A two-helix minibinder against a doubled CXXCH motif protein

The target was a doubled CXXCH motif domain-containing protein from Bacteroidota, possibly just one domain of it.

Target sequence: MIACSPNKKILTFFFDGVPDSSKVENQSNLLVNNADSNDLKNNLIASTKEQVFTHSPYKAKDCENCHIKSSMGKYVEEQPTLCYQCHEDFSTKFAYLHGPVSGGVCTACHSPHVSKFEKLLLRKGQDLCTKCHSLEMVLKNENHSDIGDTNCTDCHNPHGGSDRYILN

Starting design: PSAEEILMELMIIYLRLREETNDEAIKFMMDNPQLSPEERRRQRSKMFRELEDRMERLYRAVLAVLAQ

Predicted structure:
Amino acid sequence: MIACSPNKKILTFFFDGVPDSSKVENQSNLLVNNADSNDLKNNLIASTKEQVFTHSPYKAKDCENCHIKSSMGKYVEEQPTLCYQCHEDFSTKFAYLHGPVSGGVCTACHSPHVSKFEKLLLRKGQDLCTKCHSLEMVLKNENHSDIGDTNCTDCHNPHGGSDRYILN
Amino acid sequence: PSAEEILMELMIIYLRLREETNDEAIKFMMDNPQLSPEERRRQRSKMFRELEDRMERLYRAVLAVLAQ
């Protein structure tokens, strides 16, 4: 029952005063130890077929790269400066920035921890964009009359570009 | 409910409210396309400061209850 819980370790980083729990061991090691290597591989492949993409500092449990300890998850810097500590600054790459990029809301499109979609995107395909850009409004432009299910990023760079339409 | 469950629930509420605040900031930017990047960031920062202040007060209240 009581492995060293990820929730407890998470809580002790973000909050003061978390009660000290007894030491526990991770149950995942017991699963690996109790099965043949081949049988375990086959079971893991069958049970974990859906891929999850994990942001490397989150995978490494380096919470202090982004969060202030004992502050409920407050960031060490506001976006976009927080992100640019490790990622390339788009304001030096593009003459025109997409609104969320210039306004510093990277997490409107990206999960900072995990996602089932590549590049840690919150949604896939047109759904990434149409949360904010209604399909009705998109289709009022004659240039979009034949787009069907085309990915918006096939034509637009979602971070920025050399013109106001951020075309690739 | 345990202290751990209460703090986890607080974290879940905070994460949801941050997502809503992202949406509010984006809507504001789309409704005001003339804003400079600096003005966009200033308004976004104001929305998040208000969220952070509200959550800090809730956090302190939760800590006071848990200390009993």
């Amino acid at each position: 029952m009581i492995a060293c819980s990820p929730n407890k370790k998470i809580l002790t980083f973000f909050f003061d005063g978390v009660p000290d729990s007894s030491k526990v061991e991770n149950q995942s090691n017991l699963l690996v130890n109790n099965a043949d290597s081949n049988d375990l591989k086959n079971n893991l492949i069958a049970s974990t077929k859906e891929q999850v993409f994990t942001h490397s500092p989150y995978k490494a449990k380096d919470c202090e790269n982004c969060h202030i300890k004992s502050s409920m998850g407050k960031y060490v810097e506001e976006q976009p400066t927080l992100c640019y500590q490790c990622h390339e600054d788009f304001s030096t790459k593009f003459a025109y920035l997409h609104g969320p990029v210039s306004g510093g809301v990277c997490t409107a499109c990206h999960s900072p921890h995990v996602s089932k979609f590549e590049k840690l995107l919150l949604r896939k395909g047109q759904d990434l964009c149409t949360k904010c850009h209604s399909l009705e409004m998109v289709l009022k432009n004659e240039n979009h009359s034949d787009i069907g299910d085309t990915n918006c990023t096939d034509c637009h760079n979602p971070h920025g570009g050399s013109d106001r339409y951020i075309l690739n | 409910p345990s202290a751990e469950e209460i703090l986890m629930e607080l974290m879940i509420i905070y994460l949801r409210l941050r997502e809503e605040t992202n949406d509010e900031a984006i809507k504001f930017m789309m409704d005001n396309p003339q804003l400079s990047p600096e003005e966009r960031r200033r308004q976004r920062s104001k929305m998040f400061r208000e969220l952070e202040d509200r959550m800090e007060r809730l956090y302190r209240a939760v800590l006071a209850v848990l200390a009993q």

No binder here was made or tested; all structures and binding effects are predictions.

The 68-residue starting design laid two helices across the target. At one end, binder L7, M8, L10, M11, Y14 and Y59 covered a largely hydrophobic patch formed by target I10, L11, F14, F15 and M72. At the other, binder N22, I26, M29, R40, R41 and R44 met the target stretch from P100 to A108, while binder D23 and R44 formed salt bridges with target K131 and E78, respectively. Each trial mutated the current lead, initially this design, and was compared with it.

1. P37L changed a helix 2 proline that rested against target S102. With leucine in the binder, predicted affinity held, and the mutation was not kept. Leucine touched the same serine, while the binder shifted and gained contacts with target Y75 and G99. The proline ring was apparently not essential.

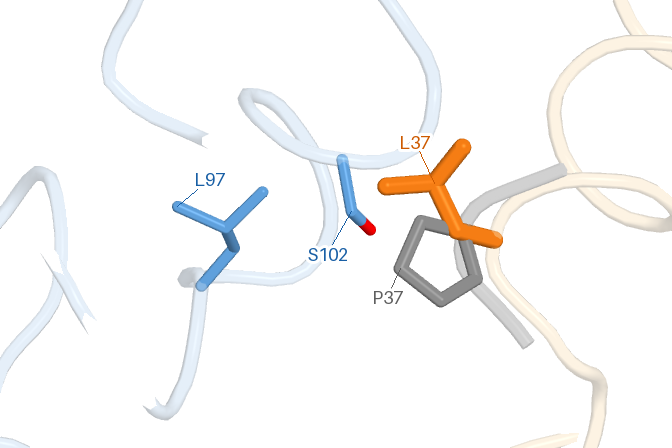
P37L near target L97 and S102, with the old side chain gray, the new one orange and target residues blue. Each close-up shows one of several predicted models, with close polar atoms joined by dashes; a bond that most other predictions lack is treated as absent in the text.

2. R18Y replaced a helix 1 arginine that hydrogen-bonded to the backbone of target G73 and lay against target Y75. The variant was predicted to bind far less strongly than the current lead and was dropped. No reliable binding arrangement emerged. A broad, rigid ring may have fitted poorly where a flexible chain had been.

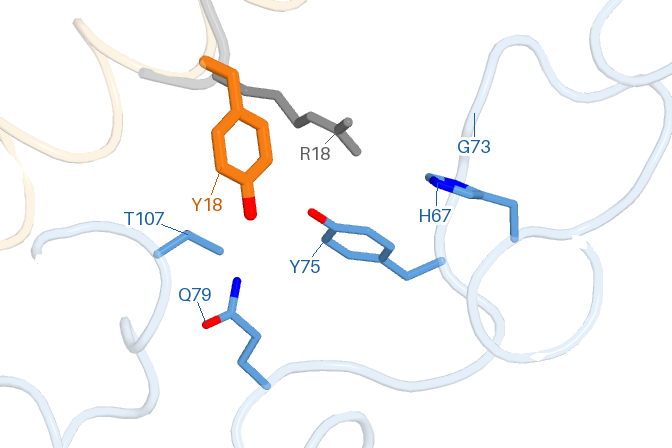
R18Y, laid onto the earlier design's pose, with target H67, G73, Y75, Q79 and T107.

3. L10D/R18S altered the same arginine and a helix 1 leucine that touched target F15 and M72. Modelled binding was looser, and the pair was discarded. The binder sat differently, with neither new residue in lasting contact. Burying aspartate against hydrophobic groups is costly, which offered one explanation, but the serine could also have contributed.

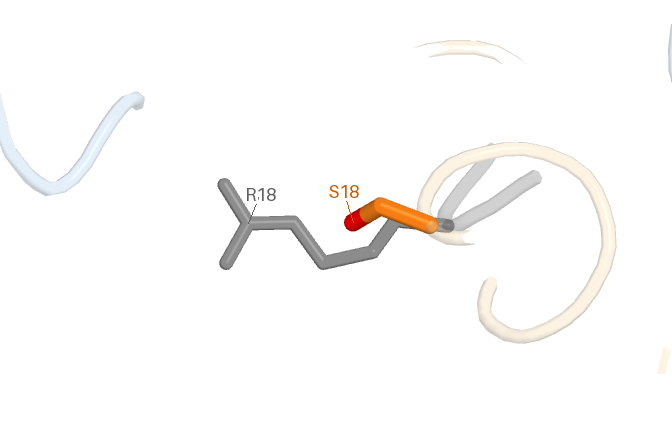
R18S, with the old binder laid onto the new pose and no target residue near enough to draw.

4. I26A/K27R changed neighbors in helix 1. The isoleucine had nestled against target P100, V105, A108 and C132, whereas the lysine had no consistent partner. Predicted binding was enhanced, and this variant became the current lead. Alanine only grazed the target, but arginine hydrogen-bonded to the backbone of target K131 and leaned on C132. The binder shifted, bringing its N22 against target T107 and A108. Less bulk may have let the helix settle while arginine added an anchor, though neither mutation was tried alone.

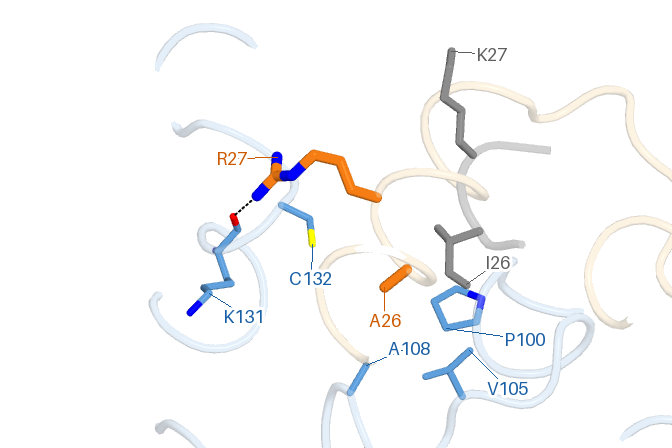
I26A/K27R with target P100, V105, A108, K131 and C132.

5. P37N replaced the helix 2 proline beside target S102 with a small polar residue. Affinity was expected to stay put, and the current lead was retained. Asparagine kept the serine contact, with minor changes elsewhere. Since leucine had also been tolerated, this position seemed undemanding about polarity.

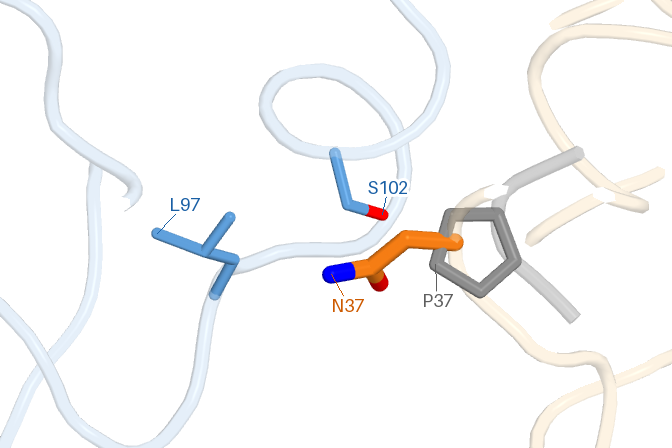
P37N beside target L97 and S102.

6. E4P removed a glutamate near the start of helix 1 that touched target K8 and L11 and hydrogen-bonded to the K8 backbone. Putting proline there left predicted affinity about level, so it was not adopted. Proline met target V24 instead, and binder E9 gained a hydrogen bond to target N34. Helices accommodate proline most easily in their first turn, which probably limited the cost.

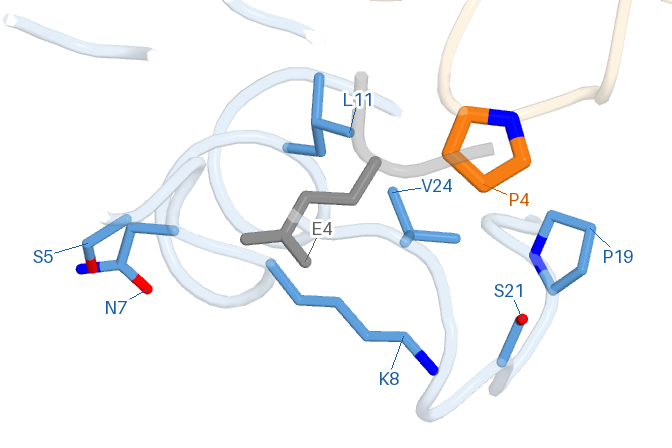
E4P with target S5, N7, K8, L11, P19, S21 and V24.

7. E9R/M29Q changed a helix 1 glutamate that brushed target K41 and a methionine in the same helix that covered target G99, G103 and V105. This variant was computed to bind far less strongly and was set aside. It had no dependable placement on the target. Glutamine may have been too polar for that surface, or arginine may have been repelled by the target lysine; the trial could not separate these possibilities.

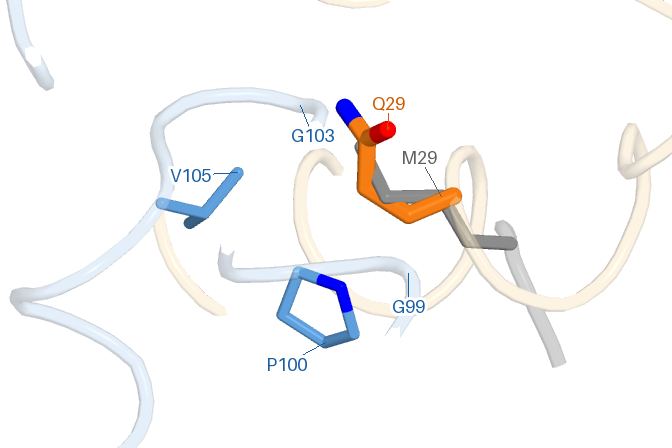
M29Q with target G99, P100, G103 and V105.

8. R18E/R27E reversed two charges in helix 1, where R18 lay against target Y75 and R27 engaged target K131 and C132. Predicted binding was much looser, and both mutations were dropped. E18 only skimmed target Y75, T107 and P112, and E27 lost contact as the binder shifted. Glutamate cannot replace arginine as a hydrogen-bond donor, a plausible cost at position 27, though the change at 18 may have mattered too.

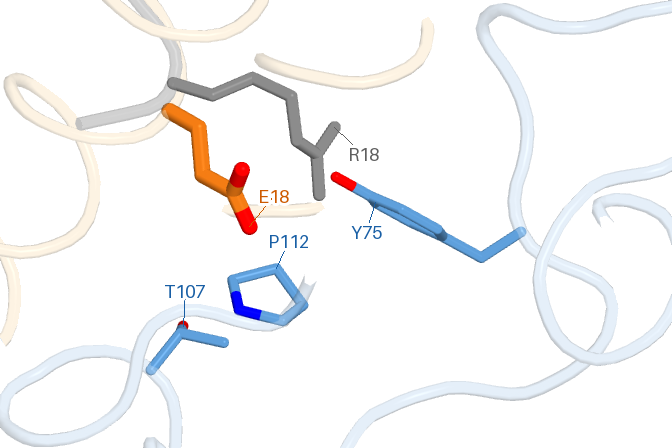
R18E with target Y75, T107 and P112.

9. I6V shortened a helix 1 isoleucine that rested on target S28 and L31. Modelled binding improved, and valine joined A26 and R27 in the current lead. Valine itself had no lasting target contact, but binder Y14, E56 and Y59 gained contacts with target F14, M72 and D16, respectively. Trimming a peripheral side chain may have let the main binding face seat better.

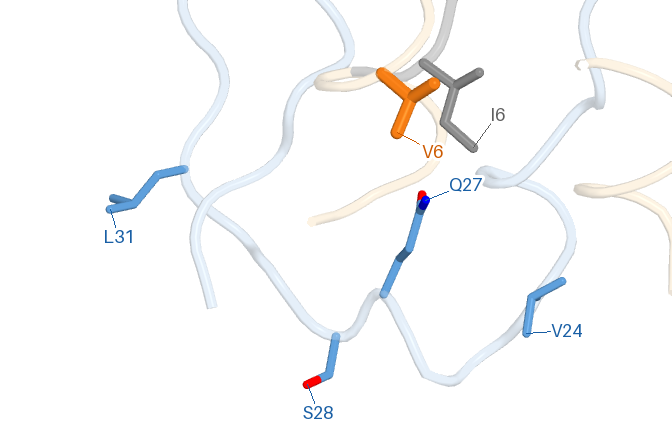
I6V with target V24, Q27, S28 and L31.

10. E4L/L15I altered helix 1 residues that touched target L11 and F14, respectively. Affinity was expected to remain about the same, and the current lead stood. L4 kept the contact with target L11, which binder M11 now also reached, while I15 no longer held onto F14. Position 4 seemed not to need its charge, although a gain and a loss could have cancelled.

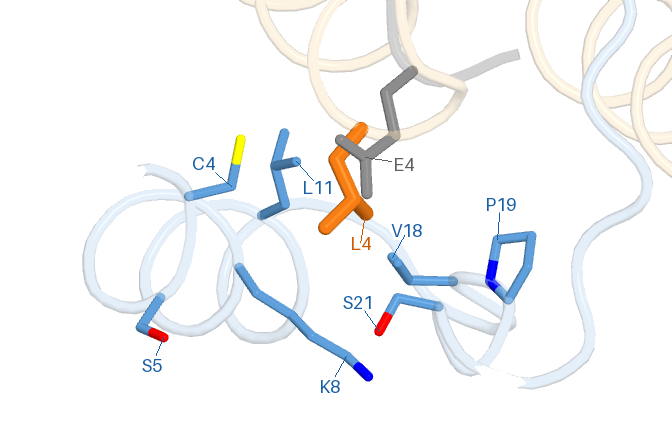
E4L with target C4, S5, K8, L11, V18, P19 and S21.

11. E56V replaced a helix 2 glutamate that lay against target M72. With valine in place, predicted affinity fell sharply, and the mutation was rejected. Valine made only glancing contact with target F15 and V18, and the shifted binder lost packing from its M8, M11 and Y14. A short side chain branched next to the backbone may have both strained the helix and lacked the reach of glutamate.

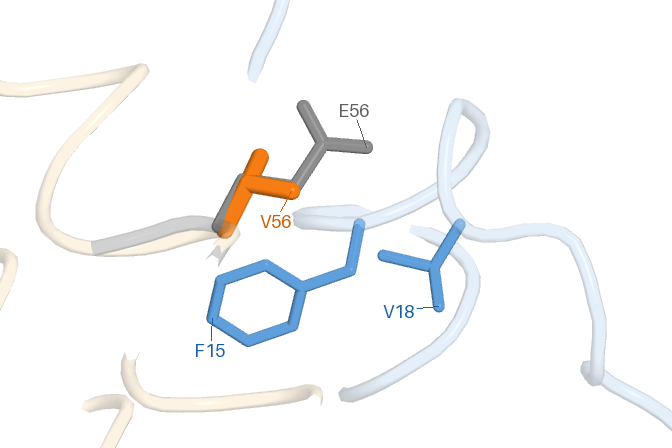
E56V near target F15 and V18, with the old binder laid onto the new pose.

12. R18L/R44K changed an arginine in each helix. R18 by now only brushed target Y75, while R44 formed a salt bridge with target E78 and hydrogen-bonded to the backbones of Q79, G103 and G104. The variant was predicted to bind about as strongly as the current lead, which was retained. In a different pose, L18 met target T107 and P112, and K44 kept the bonds to Q79 and G104 without the salt bridge. Neither arginine seemed indispensable in this combination, perhaps because new packing offset lost polar contacts.

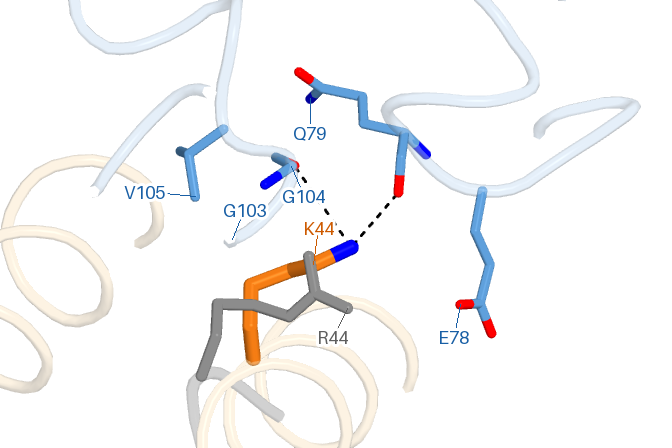
R44K with target E78, Q79, G103, G104 and V105.

13. R60N replaced a helix 2 arginine that grazed target D16. Modelled binding was about as tight as before, and the mutation was not carried forward. Asparagine had no consistent partner, suggesting that the arginine's contact had contributed little.

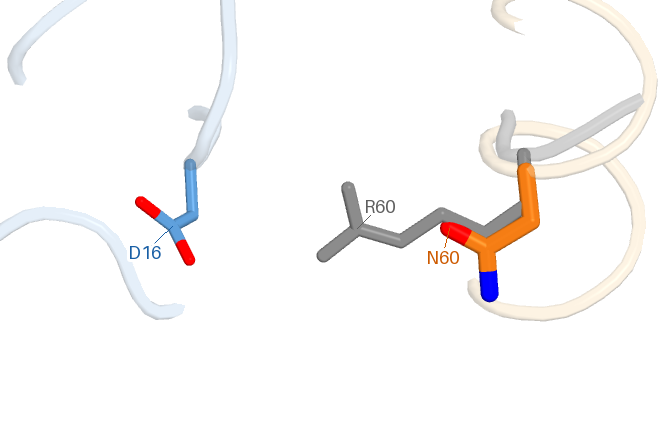
R60N near target D16.

14. L7I/R41A changed a helix 1 leucine lying on target L11 and a helix 2 arginine that hydrogen-bonded to the backbone of target S102 and touched G103. Predicted binding was greatly diminished, and the pair was discarded. No trustworthy pose was found. Alanine removed a hydrogen-bond donor and isoleucine reshaped the hydrophobic face, so either or both could have been responsible.

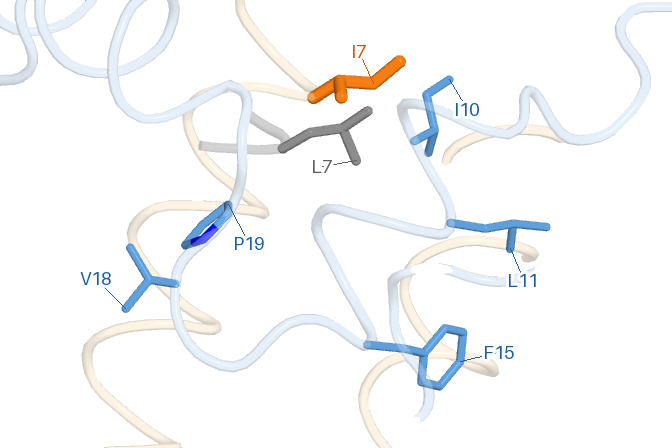
L7I with target I10, L11, F15, V18 and P19.

15. M29I altered the helix 1 methionine that now covered target G103 and V105. Affinity was expected to hold steady, and methionine stayed in the current lead. Isoleucine rested on target G99 instead. Another nonpolar side chain could apparently find its own footing on this glycine-rich stretch.

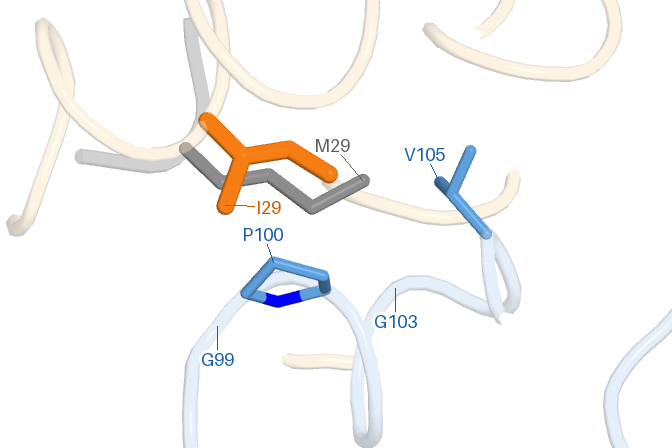
M29I with target G99, P100, G103 and V105.

16. R60I put a branched hydrophobic residue in place of the helix 2 arginine that grazed target D16. Computed affinity dropped steeply, and the mutation was not kept. Isoleucine made no lasting contact, and the binder shifted, its L7, M8 and L10 losing their hold on target L11 and F15. Local contacts did not explain this, since asparagine had lost the same touch harmlessly. The position may simply have suited polar residues.

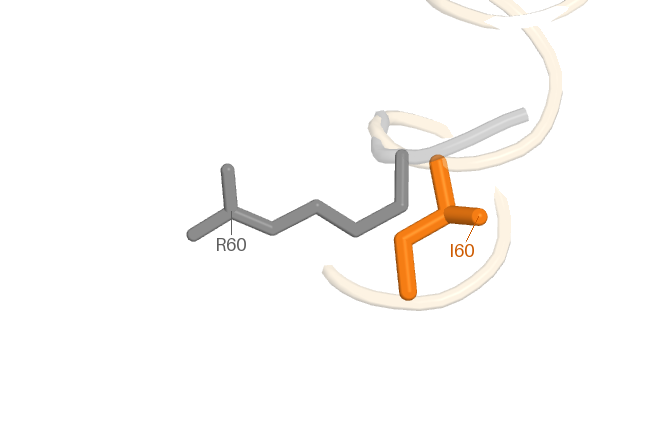
R60I, with the old binder laid onto the new pose and no target residue near enough to draw.

17. L10F/M11R changed adjacent helix 1 residues, the leucine touching target F15 and the methionine touching target I10, F14 and F15. The variant was predicted to bind far less strongly and was rejected. F10 just reached target M72, R11 had no stable contact, and binder L7, M8 and Y14 lost packing as the pose shifted. A charge amid the hydrophobic patch was a likely cause, although the bulkier ring may have shared the blame.

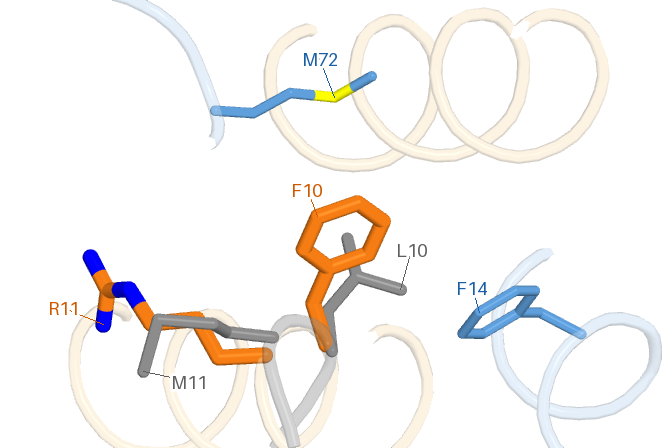
L10F/M11R near target F14 and M72, with the old binder laid onto the new pose.

The best design overall came from trial 9 and carried I6V/I26A/K27R. It was predicted to bind better than the starting design, and its interface was modelled with confidence.

Final design: PSAEEVLMELMIIYLRLREETNDEAARFMMDNPQLSPEERRRQRSKMFRELEDRMERLYRAVLAVLAQ

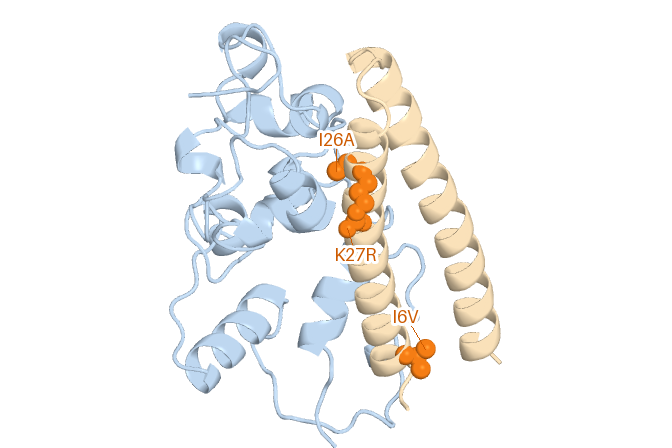
The final complex, with the target pale blue, the binder pale orange and side chains that differ from the start as orange spheres.

For this target, the predictions favor a hydrophobic face at binder L7, M8, L10, M11 and Y14, supported by Y59, over target I10, L11, F14, F15 and M72. They also favor hydrogen-bond donors at the other end: binder N22 to target T107, R27 to the K131 backbone, R40 and R41 to S102, and a long basic side chain at 44 to the backbone around Q79 and G104. Binder D23 complements target K131, nonpolar residues suit position 29, and glutamate at 56 reaches target M72. Smaller side chains are favored at 6 and, together with R27, at 26, while positions 4 and 37 appear permissive.

The predictions argue against tyrosine at 18, valine at 56 and isoleucine at 60, each of which was costly alone. On the weaker evidence of paired mutations, they also discourage charges at 10 or 11, glutamates at 18 and 27, and the combinations E9R/M29Q and L7I/R41A.